# Sequence variants of a minibinder against a RimJ/RimL acetyltransferase

The target is a bacterial protein N-acetyltransferase of the RimJ/RimL family, possibly one domain of a longer chain.

Target sequence: MIEQNKFVQSLEKDFTTAVPISDGVVTIRLMSDIDADAYAAGADDALVKRFAHLPLEKYTPQVVRNMIRGVIADRLRDRTLAVLTIADASSDSFLGSLVIFDIKKEDAEIGYWVAPTHRGHGVSGRALILSIEIARILGLKKLRARTVRENPASEKSLLKAGFSWVSEAQLEETPSGKIEMSICYCVEL

Its binding site spans helices, strands and loops, and mixes nonpolar and charged side chains. The binder is a 65-residue helical miniprotein.

Starting binder sequence: MRLTKKDIAQLRRSLRIFRRRFTDEEYDEIKAAIERAARDEGDVEVSDEDEEHILLALLFGVGGQ

Predicted starting complex, target first:
């Protein structure tokens, strides 16, 4: 329909005005080739595939490097989408990924996943809080996020970071073919 | 890159589900690349040109943890 988003919009500000950014425990930064092995390993996890909705069964490090060097770099340059690394602030090691996407005039959506070996240590909550600050620096007025009913840990992280429940979306088909009830959250900036 | 039939099915679903996140040109190019890959009855090694379009499709996922 005419309100389908032919408005792929770009930010007024470069993503690099807002990253790297750190709270002393985690850093959100641009993804680089050094992340490719860890990204590929994390993407092999069944829970990551399920909840991050990754469309390939297997991400190889080379596929990830090709993404970083090509389409990820292009979308950063165009200011239309960011695939970022959540890194350990001390070691700079990869903990997970944060994506800023579906950019509109004053709002955007975020998605994220934390590698299985790094879950349970507050990484997602810290990354979400930092994403709010990133969004403020970029001039956005609202961030949106989604989770599914079957993932209460994600809801806890969103609420703790200051997001508020907006609505149940609808039953949504995922790339794997499963149907899930999506739940929408937002935070006013 | 090498794609299995399962990968192709998931890419087709991703393209449809996330349609609004692609321009018409991006959508047409990605769809053509996926459908070229689908012509093979088994796993397929995608051409360098088609790989670029498939990689773009990989950017769009949605989800919380």
């Amino acid at each position: 329909m005419i309100e389908q988003n032919k408005f792929v919009q770009s930010l007024e500000k470069d993503f690099t005005t807002a990253v790297p950014i750190s709270d002393g425990v985690v850093t959100i930064r641009l993804m680089s080739d050094i992340d490719a092995d860890a990204y590929a390993a994390g993407a092999d996890d069944a829970l990551v595939k399920r909840f991050a909705h990754l469309p390939l069964e297997k991400y190889t490090p080379q596929v990830v490097r090709n993404m970083i060097r090509g389409v990820i770099a292009d979308r950063l340059r165009d200011r239309t989408l960011a695939v970022l690394t959540i890194a350990d602030a001390s070691s700079d090691s990869f903990l997970g990924s944060l994506v800023i996407f579906d950019i509109k005039k004053e709002d955007a959506e975020i998605g994220y996943w934390v590698a299985p070996t790094h879950r349970g240590h507050g990484v997602s909550g810290r990354a979400l809080i930092l994403s709010i600050e990133i969004a403020r620096i970029l001039g956005l007025k609202k961030l949106r996020a989604r989770t599914v009913r079957e993932n209460p840990a994600s809801e806890k992280s969103l609420l703790k970071a200051g997001f508020s429940w907006v609505s149940e979306a609808q039953l949504e088909e995922t790339p794997s073919g499963k149907i899930e009830m999506s739940i929408c959250y937002c935070v006013e900036l | 890159m090498r794609l299995t039939k399962k990968d192709i099915a998931q890419l087709r679903r991703s393209l449809r589900i996330f349609r609004r996140r692609f321009t018409d040109e991006e959508y047409d190019e990605i769809k053509a690349a996926i459908e070229r890959a689908a012509r093979d009855e088994g796993d397929v090694e995608v051409s360098d040109e088609d790989e670029e379009h498939i990689l773009l499709a990989l950017l769009f996922g949605v989800g919380g943890q």

All structures and outcomes here are computed predictions, not measurements. Each candidate is made from, and compared with, the best design so far, called the parent sequence.

## 1. E51D + F60Y

The binder is altered by E51D + F60Y, and its predicted grip on the target loosens greatly. In the parent, Glu51 of helix 3 hydrogen-bonds to target Asn66, and Phe60, in the following loop, rests against target Arg75 and Leu81. The replacements shorten the first side chain and add a hydroxyl to the second. The candidate cannot be placed reliably on the target, and neither replacement can be blamed individually. The parent is retained.

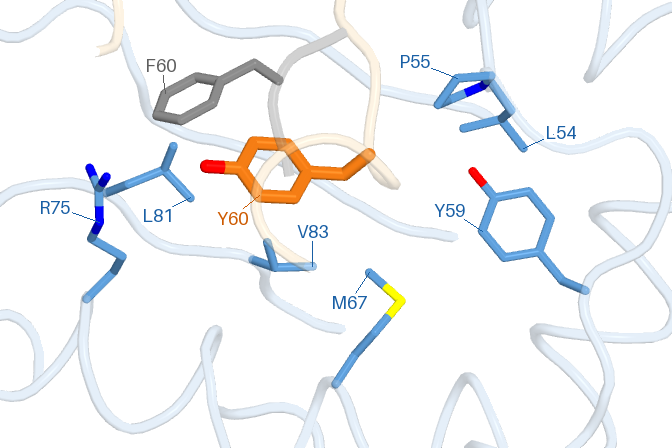
F60Y overlaid on the parent's pose near target Arg75 and Leu81, with the old side chain gray, the new one orange and target residues blue. Throughout, dashed lines are the polar contacts of just the one model drawn; some don't hold up in repeat predictions, and the text doesn't count them.

## 2. S14H

With S14H, modelled binding to the target rises. Ser14, in binder helix 1, touches only target Pro175, whereas histidine reaches both Pro55 and Pro175. Its flat ring probably offers these prolines more packing surface. Elsewhere, binder Gly63 gains a backbone hydrogen bond with target Tyr112. S14H is carried forward.

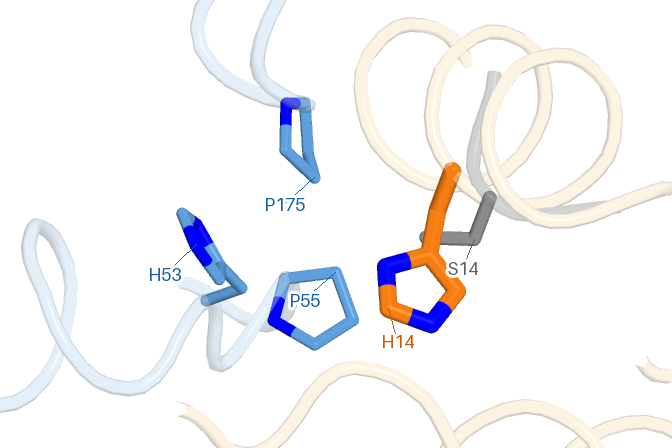
S14H beside target His53, Pro55 and Pro175.

## 3. Q10S + Q65I

Introducing Q10S + Q65I is predicted to raise binding. In helix 1, Ser10 trades glutamine's hydrogen bond to target Glu57 for one to the backbone of target Pro55. At the binder's C-terminus, Ile65 keeps the contact with target Trp113, adds target Val48 and Phe51, and pairs its backbone with target Tyr112 and Val114. Either the new hydrogen bonding or the broader nonpolar packing could contribute, and both replacements enter the parent sequence.

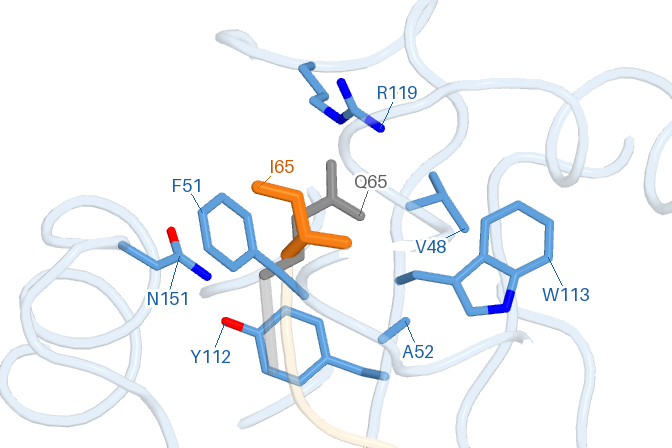
Q65I among target Val48, Phe51, Tyr112 and Trp113.

## 4. R16E + L59Y

If the binder is edited by R16E + L59Y, it is expected to bind far less strongly. Reversing the charge at position 16 of helix 1 removes a salt bridge to target Glu173. In helix 3, Leu59 sits against target Val71, Ile72 and Leu81, while the bulkier tyrosine only grazes target Pro55, Leu81 and Phe101. Either loss could explain the decline, and neither replacement is kept.

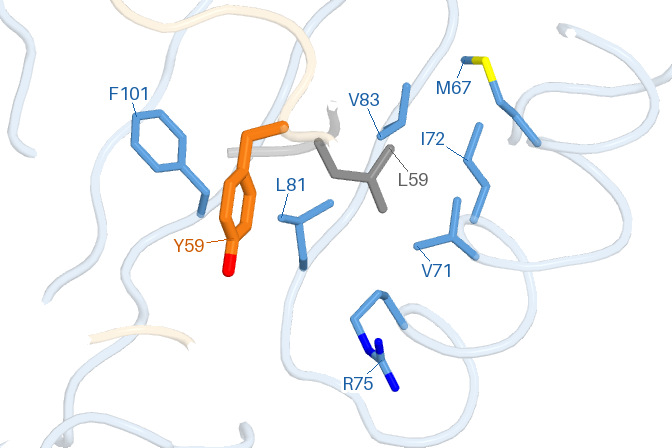
L59Y near target Val71, Ile72, Leu81 and Phe101.

## 5. L3K + I17L + L59F

With L3K + I17L + L59F, the candidate ranks far below the parent sequence in predicted binding. In the parent, Leu3 of the N-terminal loop only brushes target Leu56, Ile17 of helix 1 lies along target Glu173, Thr174 and Pro175, and Leu59 occupies an aliphatic patch. No dependable bound arrangement emerges. Altered side-chain shape at binder position 17 or 59 may spoil the fit, but the three effects cannot be separated.

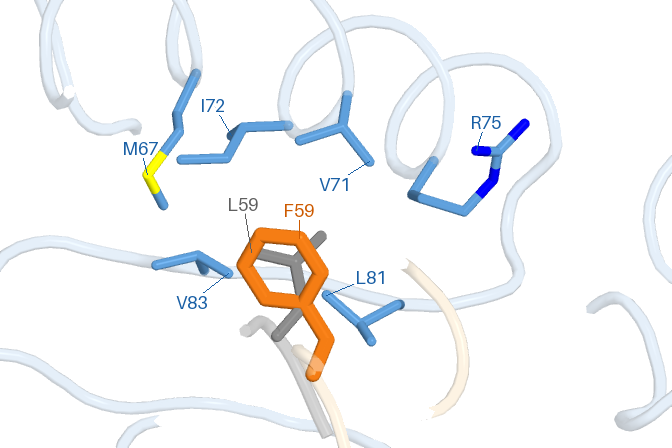
L59F near target Val71, Ile72 and Leu81.

## 6. H14S + I65Q

The binder is altered by H14S + I65Q, which restores two starting residues, and its computed grip loosens. Ser14 contacts target Pro175 in place of Pro55. Gln65 gives up target Val48 and the backbone bond with Val114, although it still meets target Phe51, Tyr112 and Trp113. This pair alone does not show which reversion is costly. The parent stands.

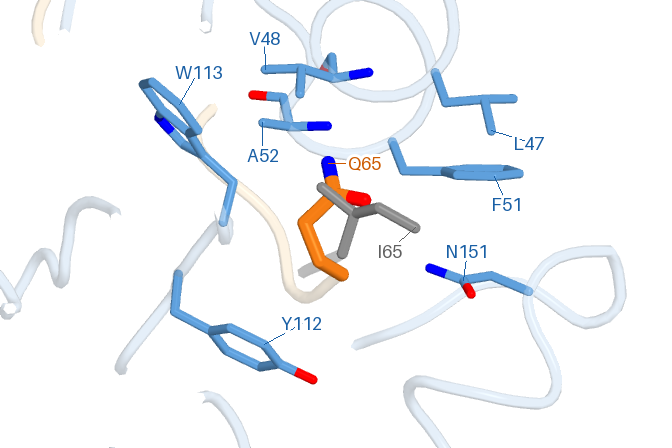
I65Q among target Val48, Phe51, Tyr112 and Trp113.

## 7. R21M + I65Q

With R21M + I65Q, modelled binding holds about steady. Met21, in helix 1, loses arginine's salt bridges to target Asp102 and Glu109 and lies against target Phe101 and Asp102. Gln65 preserves the contacts with target Phe51 and Trp113 and both backbone bonds. Isoleucine therefore seems dispensable at the binder's terminus, unless the two replacements offset each other. The parent is unchanged.

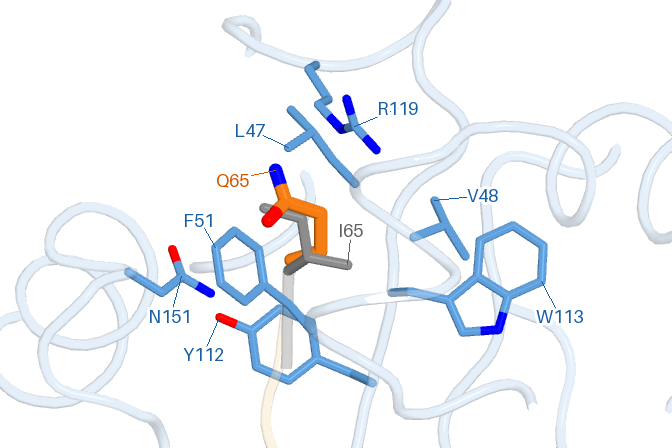
I65Q beside target Phe51, Trp113 and Arg119.

## 8. M1F + H14R

Introducing M1F + H14R is predicted to lower binding sharply. The N-terminal phenylalanine touches target Val63, as methionine does. Arg14 stays on target Pro55 and hydrogen-bonds to the backbone of target His53, but binder Leu11 loses target Pro55 and Leu56, and binder Phe18 loses target His53. The long arginine may disturb the seating of helix 1, although M1F could also contribute. Neither is kept.

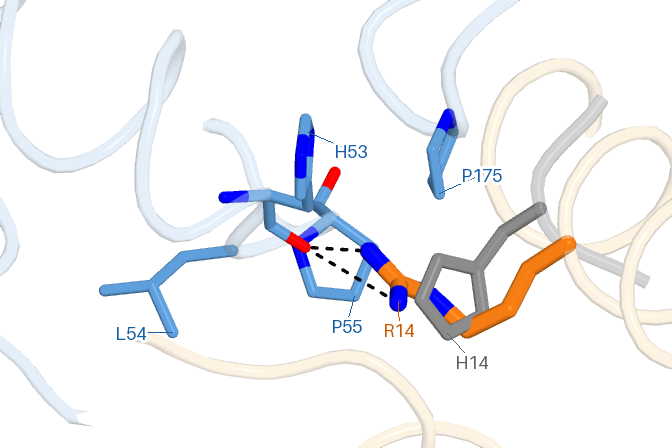
H14R near target His53, Pro55 and Pro175.

## 9. H14S

If the binder is edited by H14S alone, it is expected to bind less strongly. Position 14 again exchanges target Pro55 for Pro175, and binder Phe18 parts from target His53. Together with candidate 2, this suggests that the histidine ring against Pro55 is useful, and its removal could account for candidate 6. His14 stays.

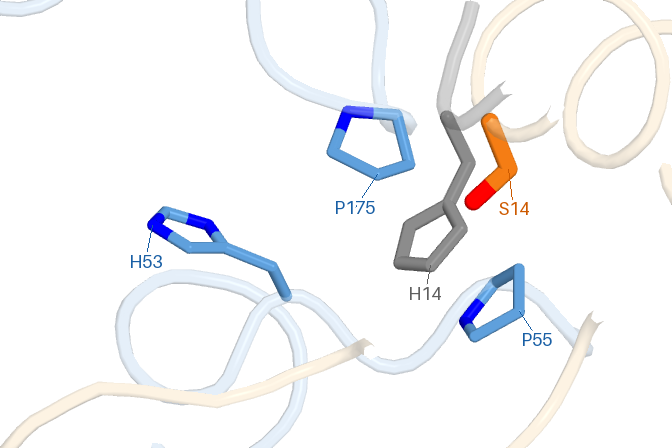
H14S beside target His53, Pro55 and Pro175.

## 10. R21M

With R21M, the candidate ranks alongside the parent sequence in predicted binding. Binder Arg21 pairs with target Asp102 and Glu109 but also lies near target Arg144 and Arg146. Methionine removes both attraction and repulsion and adds contact with target Phe101, while binder Arg20 takes up a salt bridge to Asp102. These effects plausibly cancel, and the parent is retained.

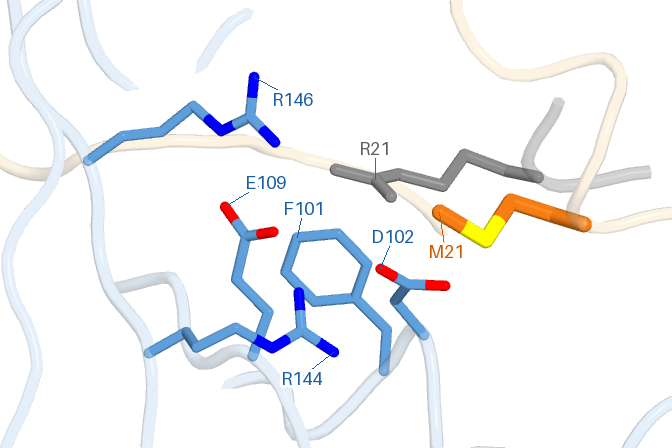
R21M among target Phe101, Asp102, Glu109, Arg144 and Arg146.

## 11. R21M + F60Y + I65Q

The binder is altered by R21M + F60Y + I65Q, and its predicted grip tightens. Met21 again meets target Phe101 and Asp102, and Tyr60 keeps target Leu81 but not Arg75. Gln65 nestles among target Leu47, Val48, Phe51, Trp113 and Arg119, with hydrogen bonds to target Asn151 and the Tyr112 backbone.

Only F60Y distinguishes this sequence from candidate 7, so tyrosine appears helpful in this background, although its own contacts do not explain why. That shifts suspicion in candidate 1 toward E51D or that particular combination. All three replacements are carried forward.

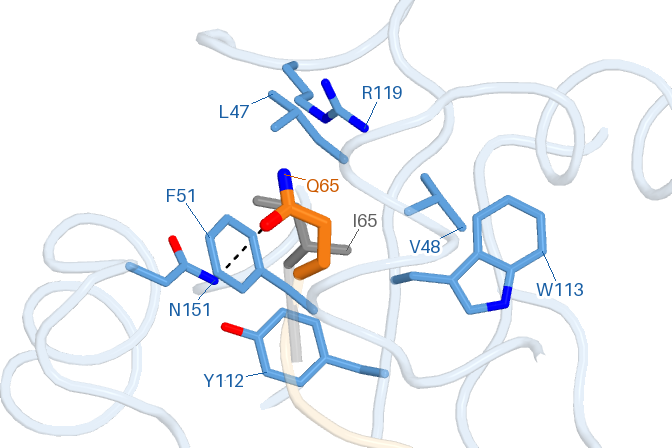
I65Q among target Leu47, Val48, Phe51, Trp113, Arg119 and Asn151.

## 12. D7K

With D7K, modelled binding drops steeply. Asp7, in helix 1, touches target Leu56 and hydrogen-bonds to the backbone of target Glu57, despite that residue's like charge. Lysine might seem a better partner for the glutamate, yet the candidate has no reliable position on the target. The backbone bond, which a lysine side chain cannot accept, probably matters more than the charge. Asp7 stays.

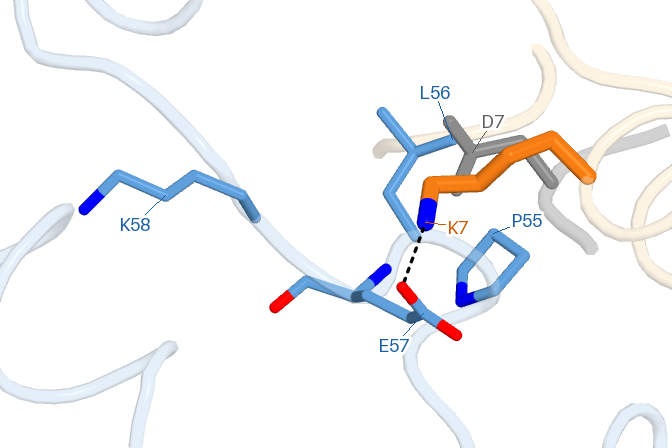
D7K beside target Leu56, Glu57 and Lys58.

## 13. T4H

Introducing T4H is predicted to lower binding. Thr4, in the binder's N-terminal loop, hydrogen-bonds to target Glu57, whereas histidine makes no consistent contact. The short hydroxyl side chain probably suits a geometry that the larger ring cannot match. Thr4 is retained.

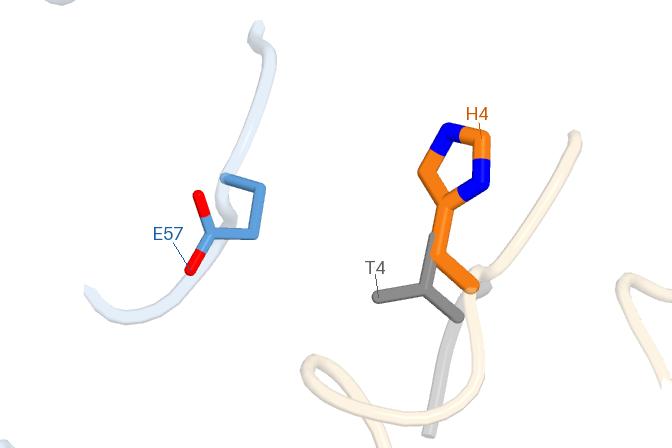
T4H beside target Glu57.

## 14. G64P

If the binder is edited by G64P, it is expected to bind about as strongly. In the C-terminal loop, proline adds contacts with target Tyr112 and Arg146, and the backbone hydrogen bond moves from target Asn151 to Ser154. Neighboring binder Gln65 loses target Leu47 and Arg119, so gains and losses may balance. The replacement is not adopted.

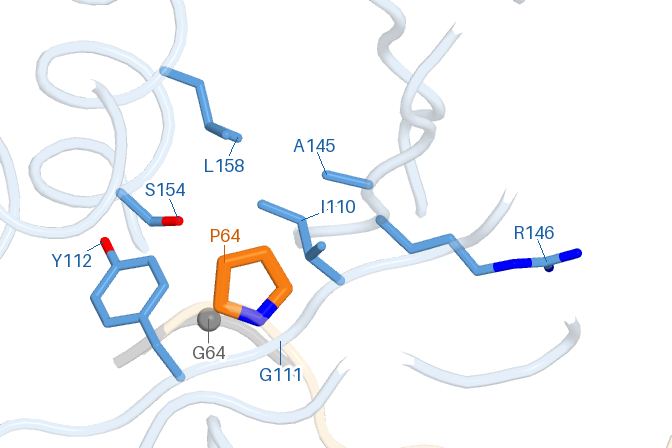
G64P near target Tyr112, Arg146 and Ser154.

## 15. L58P

With L58P, the candidate ranks far below the parent sequence in predicted binding. Leu58, in helix 3, fits against target Pro55, Leu56 and Tyr59, while proline makes only a glancing contact with Pro55. Binder Leu55 and Leu56 also lose target Val71 and Arg75, respectively. Proline probably both removes nonpolar packing and distorts the helix, as it lacks a backbone NH. Leu58 stays.

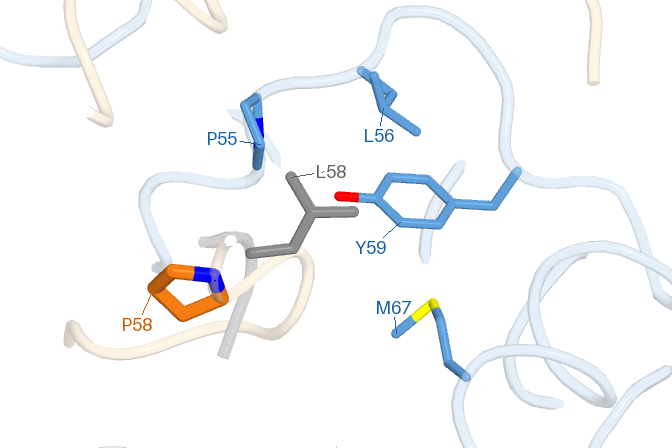
L58P near target Pro55, Leu56, Tyr59 and Met67.

## 16. R16F

The binder is altered by R16F, and its computed grip loosens greatly. Phenylalanine touches target Glu172 and Thr174 but cannot replace the salt bridge to Glu173. Binder Arg13 and Ile17 also lose contacts along this target segment. As in candidate 4, removing the positive charge accompanies a large decline, suggesting that the ion pair helps hold helix 1 in place.

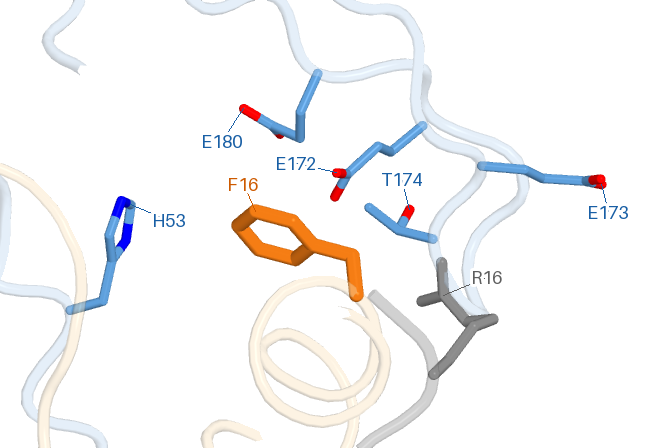
R16F beside target Glu172, Glu173 and Thr174.

## The best design and what the target favors

Candidate 11 is the best overall, with far better predicted binding than the start and a confidently modelled interface. It differs from the start by Q10S + S14H + R21M + F60Y.

Final binder sequence: MRLTKKDIASLRRHLRIFRRMFTDEEYDEIKAAIERAARDEGDVEVSDEDEEHILLALLYGVGGQ

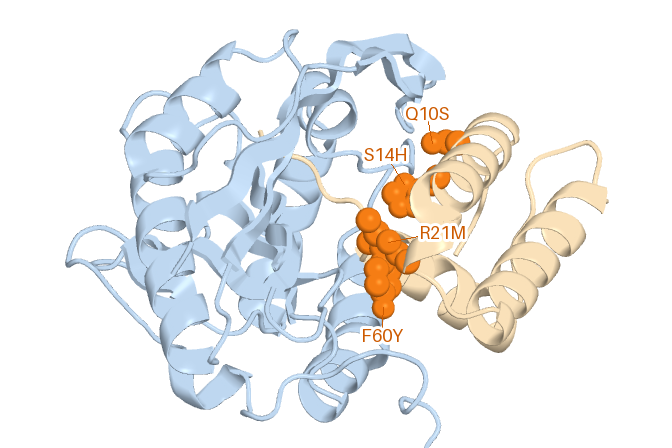
The final complex, with the target pale blue, the binder pale orange and side chains that differ from the start as orange spheres.

In and just before binder helix 1, the predictions favor specific polar partners: short hydrogen-bonding Thr4 and Asp7 at target Glu57, a histidine ring at position 14 against target Pro55, and positively charged Arg16 opposite target Glu173. In helix 3, they favor leucine at position 58 against target Pro55, Leu56 and Tyr59. Binder Ser10, Ile17, Glu51 and Leu59 also appear worth keeping, although the evidence comes only from combined replacements.

Tyrosine is favored at binder position 60 when accompanied by Met21 and Gln65. Other positions are more permissive: 21 accepts arginine or methionine, 64 glycine or proline, and 65 isoleucine or glutamine, with the tail's backbone bonded to target Tyr112. The predictions disfavor lysine at 7, histidine at 4, serine at 14, loss of the charge at 16, proline at 58 and, less certainly, arginine at 14 and aromatic rings at 59.